The target is a DUF982 domain-containing protein.

Target sequence: MNIMPRFSPVRVVRSSTGEIKTVGSADDAWKTLLDDWPADEGNCFMSALLICMEVQLGERSPEEARVAFIDAAMEAGVPLLS

Starting nanobody, numbered sequentially rather than by an antibody scheme: QVQLVESGGGLVQAGGSLRLSCTASGRTMGSLVMAWFRQAPGKERDRVSAILWTRELTWYHDSVKGRFTISRDNAKNTVYLQMNSLKPEDTAVYYCAAIVVEVREPFIFEYYWGQGTQVTVSS

Modelled complex:
């Protein structure tokens, strides 16, 4: 059963374009971290990747992925919008 | 579908070094993360280090940061853990793990585990 859990959306400014991207799931977060992230290292970055995988495996709540993604954004200096 | 074989464990005195190897065989396409875990007697299994295969991004547990280095050799399908300045508290069975993507939309992941290799650090 492939259920894609959702969380309250987080909006981020894409590092390469300045474009606003809406992140509403662990899958969205995973793609954003791998596709257009300004830092290739950091504990929060790797923790967010690992937590997002765990959410998709059903081992963690979607809210844990949201928090981890926000932490990774703060670590990397990626702007967040309300 | 993925077989992992660890090697390089053994007995070493405190302050010494060991290099662990983990070679992947079978269906290795789609591996995203290769990781080392360790488990001491009576303790839970802990993540020691991880490497994101496609971009060679690394992660280390704080207790090993600066002493251990994870690396990869794509040609050999092998990940290494260089362990320097070993301490008695590093004594454990070390396990290699692979996290593989089985489906892309949504991503579905599976864990594969090696059999483990003993590392014993005497004082």
């Amino acid at each position: 059963m492939n259920i894609m859990p959702r969380f309250s959306p987080v909006r981020v400014v894409r590092s390469s374009t300045g474009e606003i991207k809406t992140v509403g799931s662990a899958d969205d977060a995973w793609k954003t971290l791998l596709d257009d992230w300004p830092a290739d290292e950091g504990n929060c970055f790797m923790s967010a990747l690992l937590i997002c995988m765990e959410v998709q495996l059903g081992e963690r709540s979607p809210e844990e992925a949201r928090v981890a993604f926000i932490d990774a954004a703060m670590e990397a200096g990626v702007p967040l919008l309300s | 579908q993925v077989q992992l074989v660890e090697s390089g464990g053994g007995l070493v005195q405190a302050g010494g070094s060991l290099r662990l190897s983990c070679t992947a065989s079978g269906r290795t396409m789609g591996s995203l993360v290769m990781a080392w875990f360790r488990q001491a007697p009576g303790k839970e299994r802990d993540r020691v280090s991880a490497i994101l295969w496609t971009r060679e991004l690394t992660w280390y547990h704080d207790s090993v940061k600066g002493r251990f280095t994870i690396s990869r050799d794509n040609a050999k399908n092998t990940v290494y853990l260089q362990m320097n300045s070993l301490k008695p508290e590093d004594t454990a069975v070390y396990y290699c793990a692979a996290i593989v993507v089985e489906v892309r939309e949504p991503f579905i992941f599976e864990y594969y585990w090696g059999q483990g290799t003993q590392v014993t650090v005497s004082s």

All structures and binding outcomes described here are computed predictions, not measurements.

The first step, p.Val103Pro in the binder's CDR3, is expected to weaken binding relative to the starting design, which serves as the template. Proline restricts the backbone and removes an amide hydrogen, which may not suit this loop. Neither design settles into a reliable pose on the target, however, so contacts cannot explain the loss. Val103 stays.

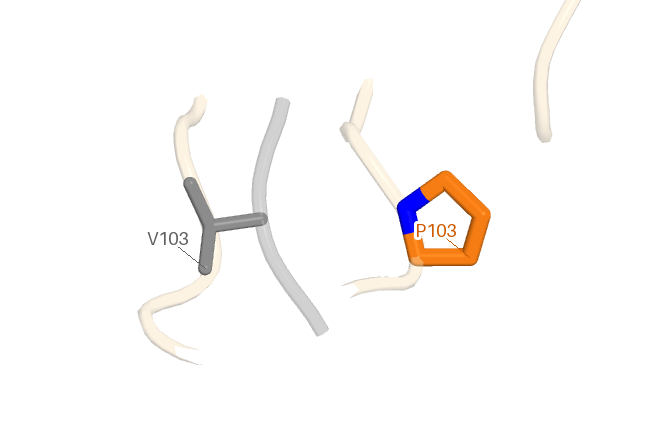
Binder mutation p.Val103Pro, with the old binder laid onto the new pose and no target residue near enough to draw; close-ups show old side chains in gray, new ones in orange and target residues in blue. Each close-up shows one of several predicted models, with close polar atoms joined by dashes; a bond that most other predictions lack is treated as absent in the text.

With p.Val101His, also in CDR3, the predicted interaction is essentially undisturbed. A small hydrophobic side chain gives way to a polar ring capable of hydrogen bonding, but the histidine finds no consistent partner on the target. The template is unchanged.

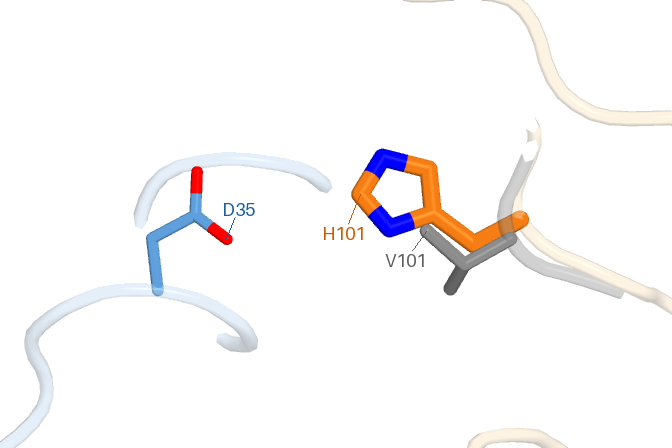
Binder mutation p.Val101His and target Asp35, with the old binder laid onto the new pose.

Step 3 evaluates p.Glu110His, which neither helps nor hurts predicted binding. The mutation removes a negative charge from CDR3, and the new side chain makes no persistent contact with the target, consistent with the neutral result. Glu110 is retained.

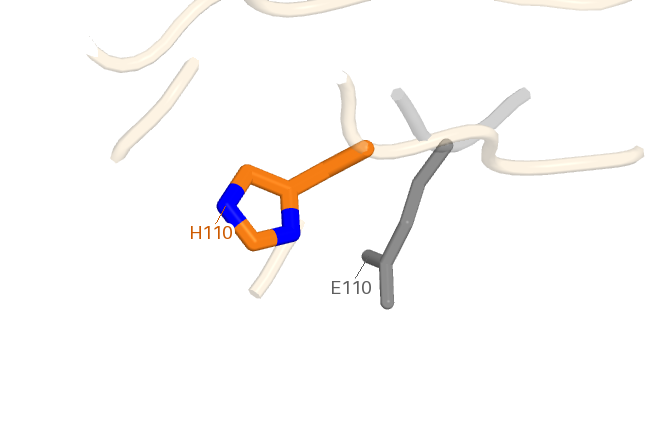
Binder mutation p.Glu110His, with no target residue close enough to be drawn.

The p.Val33Trp/p.Pro106Ser variant is predicted to bind less avidly than the template. It places a much larger side chain in CDR1 and replaces a rigid CDR3 proline with a more flexible residue. Crowding or a loosened loop could be responsible, but the pose remains uncertain and the two effects cannot be separated. Both mutations are dropped.

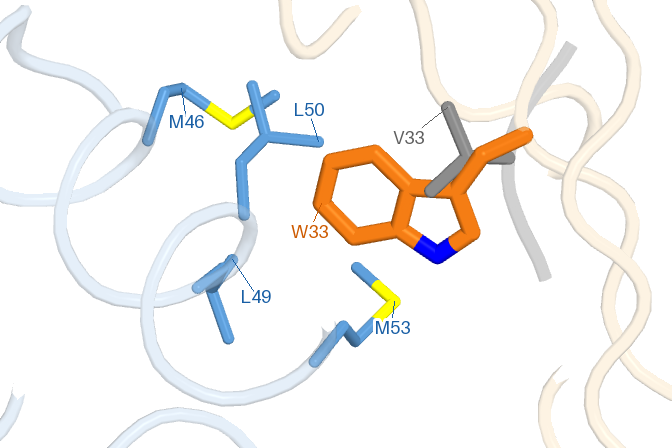
Binder mutation p.Val33Trp with target Met46, Leu49, Leu50 and Met53.

Computed binding for p.Val33Ile/p.Pro106Val/p.Phe109Leu falls below that of the template. All three positions, one in CDR1 and two in CDR3, remain hydrophobic, and no dependable pose emerges to account for the result. This step shares the loss of binder Pro106 with the previous one, which hints that the proline supports the loop without isolating its effect. The template stands.

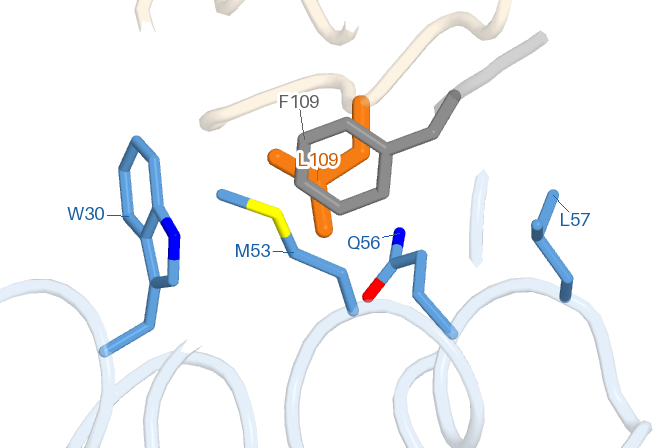
Binder mutation p.Phe109Leu with target Trp30, Met53, Gln56 and Leu57.

In step 6, the expectation is that p.Phe109Ile leaves binding about the same. The template offers no trustworthy contacts for comparison, but in the variant this CDR3 isoleucine rests against target Trp30. A branched aliphatic side chain is a reasonable partner for an indole ring, although here the pairing brings no clear advantage. The mutation is not adopted.

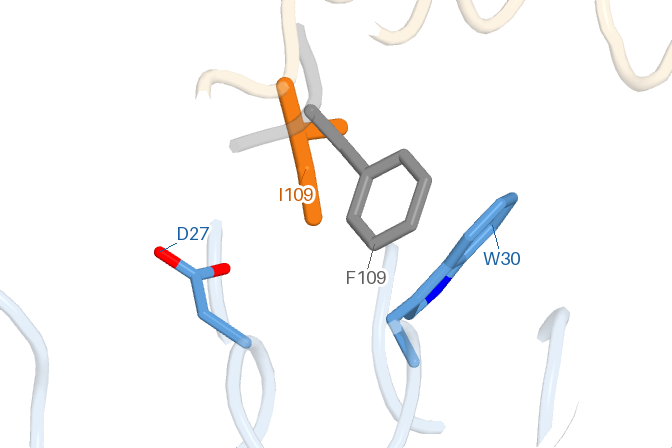
Binder mutation p.Phe109Ile with target Asp27 and Trp30, the old binder laid onto the new pose.

Under p.Met29Glu/p.Leu57Ile/p.Val100Pro, the modelled interaction is largely unaffected. These mutations add a charge to CDR1, shift the branch point of a hydrophobic side chain in CDR2 and stiffen CDR3. The binder still lacks a well-defined position on the target, so individually neutral effects cannot be distinguished from effects that cancel. None is carried forward.

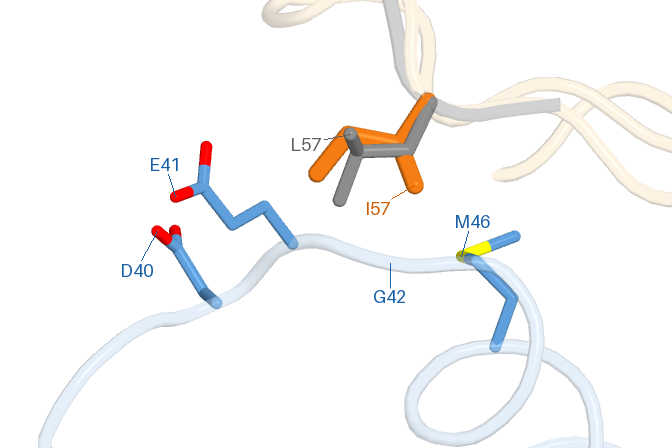
Binder mutation p.Leu57Ile with target Asp40, Glu41, Gly42 and Met46, the old binder laid onto the new pose.

Evaluation of p.Phe109Trp predicts neither a gain nor a loss in binding. The larger CDR3 ring lies against target Trp30, Met53 and Gln56 and forms a hydrogen bond with target Asp27. The site evidently has room for a bulky residue, but these contacts do not translate into an improvement. Phe109 remains in the template.

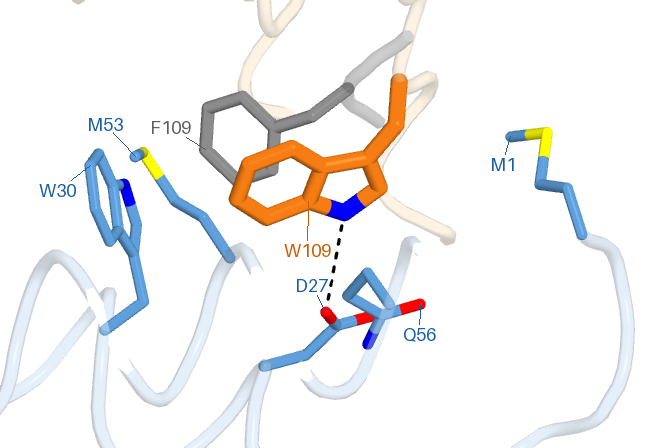
Binder mutation p.Phe109Trp with target Met1, Asp27, Trp30, Met53 and Gln56, the old binder laid onto the new pose.

The p.Leu57Ser variant is predicted to bind more avidly than the template. Where the leucine design has no reliable pose, this one adopts a defined position, with the CDR2 serine against target Met46. Serine is smaller and more polar than either leucine or the isoleucine of step 7, and may let CDR2 sit more comfortably beside the acidic target loop containing Asp40 and Glu41. This variant becomes the template.

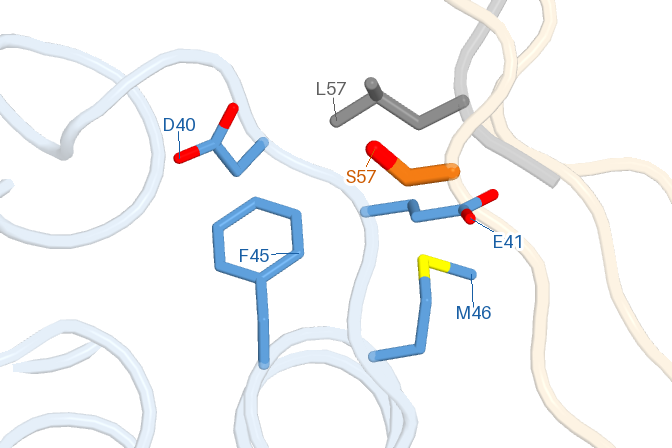
Binder mutation p.Leu57Ser with target Asp40, Glu41, Phe45 and Met46.

In step 10, p.Trp59Met ranks below the template in predicted binding. The CDR2 tryptophan covers Met46, Ser47 and Leu50 along a target helix, and with methionine in its place the pose becomes uncertain again. Hydrophobicity alone appears insufficient, since a thin, flexible chain probably cannot replace the broad, rigid face of the indole. Trp59 is kept.

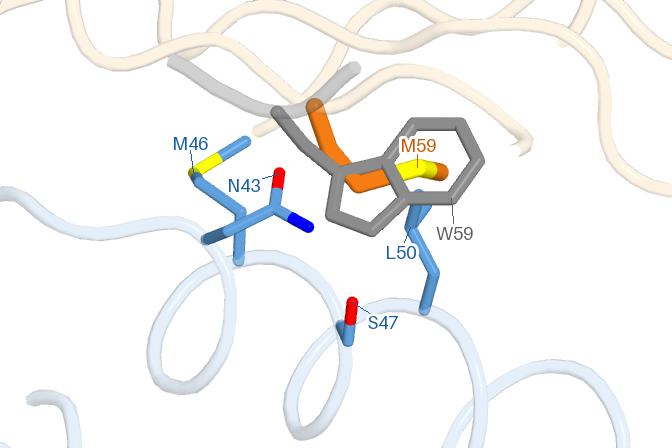
Binder mutation p.Trp59Met with target Asn43, Met46, Ser47 and Leu50.

The expected effect of p.Phe109Asn is weaker binding. In the current template, the CDR3 phenylalanine sits against target Trp30, Met53 and Gln56, whereas the asparagine variant cannot be placed with confidence. Given that isoleucine and tryptophan are tolerated in the starting design, the likely requirement is a substantial nonpolar surface, which a short amide does not supply. The mutation is rejected.

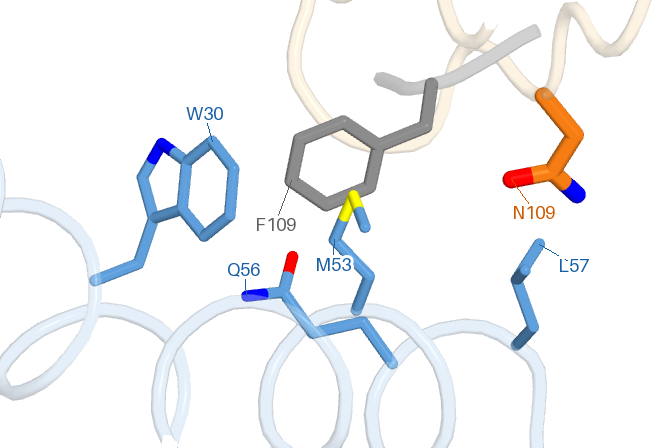
Binder mutation p.Phe109Asn with target Trp30, Met53, Gln56 and Leu57, the variant laid onto the earlier design's pose.

Through p.Val101His/p.Phe107Ile, both in CDR3, the predicted interaction is reinforced. Binder Val101 leans on target Trp30, while its histidine replacement only grazes it. Binder Ile107 preserves the phenylalanine's contacts with target Trp30 and Lys31, adds packing against Asp27, and makes backbone hydrogen bonds to Asp27 and Gln56. Elsewhere, binder Arg55 now rests on target Leu34 and hydrogen bonds to its backbone, although binder Glu105 comes near the like charge of target Asp27. The contacts suggest closer seating of the loop around position 107, but the histidine has been tested alone only in a different template, so neither mutation can take sole credit. Both are carried forward.

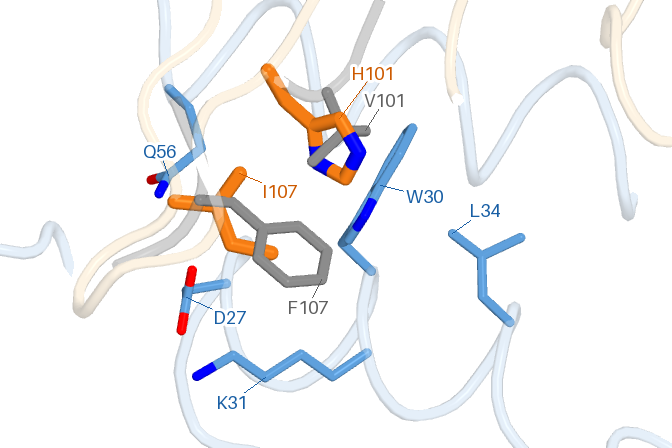
Binder mutations p.Phe107Ile and p.Val101His with target Asp27, Trp30, Lys31, Leu34 and Gln56.

Step 13 evaluates p.Tyr111Arg in CDR3, which helps predicted binding. The tyrosine lies against target Leu57 and Glu59 and hydrogen bonds to the latter. Arginine maintains the Leu57 contact and forms a salt bridge with Glu59. The gain plausibly comes from matching the charge of this acidic loop residue while retaining a chain long enough to cover the leucine. Arg111 enters the template.

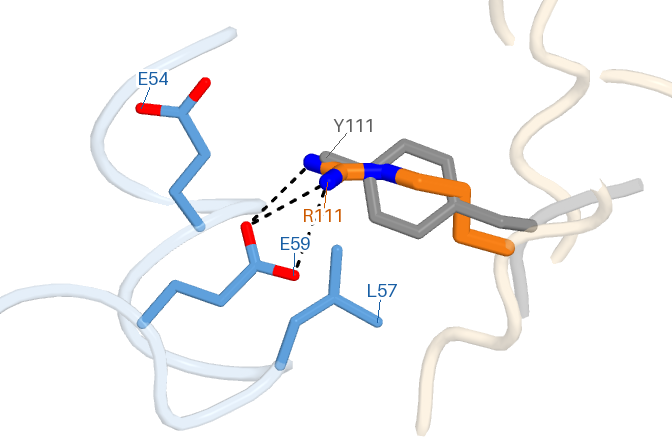
Binder mutation p.Tyr111Arg with target Glu54, Leu57 and Glu59.

The p.Arg55Asp variant is predicted to bind far less avidly than the template. The CDR2 arginine donates a hydrogen bond to the backbone of target Leu34. Aspartate loses this bond and brings a negative charge close to target Glu41, and the hydrogen bond from binder Ser57 to the backbone of target Asp40 also disappears. Repulsion from the acidic loop probably compounds the direct loss by unsettling the neighboring part of CDR2. Arg55 is retained.

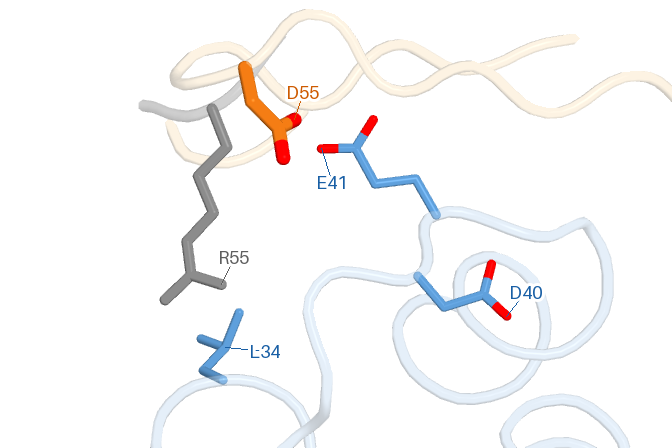
Binder mutation p.Arg55Asp with target Leu34, Asp40 and Glu41.

Computed binding places p.Val33Ile/p.Ile108Val/p.Phe109Ile above the template. In CDR1, position 33 exchanges its contact with target Met53 for contacts with Trp30 and Leu50. In CDR3, position 108 has no lasting target contact with either side chain, while Ile109 keeps target Trp30, Met53 and Gln56 but gives up Leu57. Binder Leu52 gains packing on target Phe45, and binder His101 forms a hydrogen bond with target Trp30, although the backbone bond from binder Ile107 to target Gln56 is lost.

These shifts suggest a joint repacking over the hydrophobic face of the target, with no single mutation demonstrably responsible. Context appears to matter, since Ile109 alone is neutral in step 6 and Ile33 belongs to the weaker variant of step 5. All three mutations join the template.

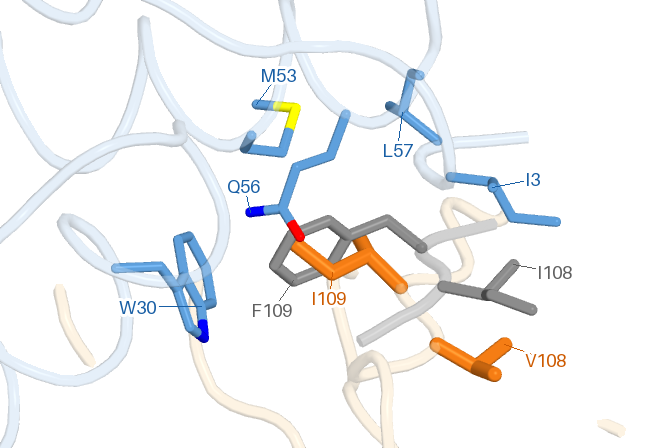
Binder mutations p.Phe109Ile and p.Ile108Val with target Ile3, Trp30, Met53, Gln56 and Leu57.

In step 16, p.Ile99Val is expected to weaken binding. Both side chains at this CDR3 position touch target Met53, but valine is one carbon smaller, and binder Ile107 loses its packing against target Asp27. The extra bulk of isoleucine may help hold the loop in place, although the contacts explain the result only in part. Ile99 stays.

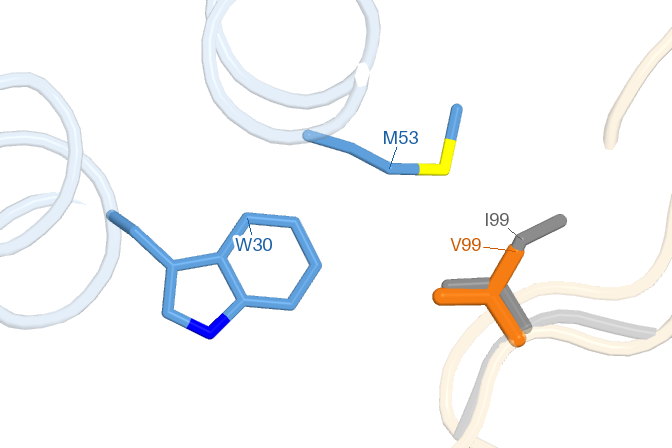
Binder mutation p.Ile99Val with target Trp30 and Met53.

The best design overall is the template from step 15, carrying p.Val33Ile/p.Leu57Ser/p.Val101His/p.Phe107Ile/p.Ile108Val/p.Phe109Ile/p.Tyr111Arg. Its predicted binding is far better than that of the starting design, and its interface is modelled with moderate confidence.

Final sequence: QVQLVESGGGLVQAGGSLRLSCTASGRTMGSLIMAWFRQAPGKERDRVSAILWTRESTWYHDSVKGRFTISRDNAKNTVYLQMNSLKPEDTAVYYCAAIVHEVREPIVIERYWGQGTQVTVSS

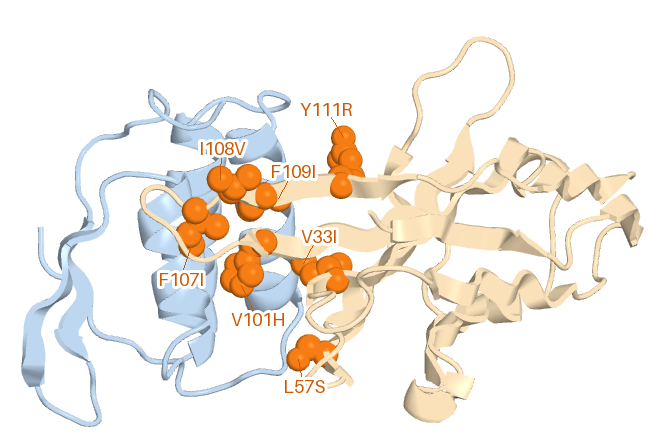
The whole final complex, with the target in pale blue, the binder in pale orange and side chains that differ from the start as orange spheres.

The predictions favor a binder that covers the target's helical hydrophobic face with closely fitted nonpolar side chains. Binder Leu32, Ile33, Ile107 and Ile109 surround target Trp30, to which His101 hydrogen bonds, and binder Ile99 and Ile109 cover target Met53. Binder Ala50, Leu52 and Trp59 together cover target Phe45, Met46, Leu49 and Leu50, with Trp59 also hydrogen bonding to Ser47. Position 59 appears to need a broad aromatic ring, position 99 prefers isoleucine to valine, and position 109 accepts aromatic or branched hydrophobic residues.

Around this core, the predictions favor polar and positive side chains facing the target's acidic residues. Binder Ser57 and Arg55 hydrogen bond to the backbones of target Asp40 and Leu34, respectively, while Arg111 forms a salt bridge with target Glu59 and framework Arg47 with target Glu54. Binder Glu105 pairs with target Lys31. The match is imperfect, as Glu105 also lies near target Asp27 and Arg47 near target Arg60.

The clearest feature to avoid is a negative charge at binder position 55, beside target Glu41. The predictions also disfavor a small polar residue at 109, reduced bulk at 59 or 99 and, on less certain evidence, adding a proline at 103 or removing the one at 106.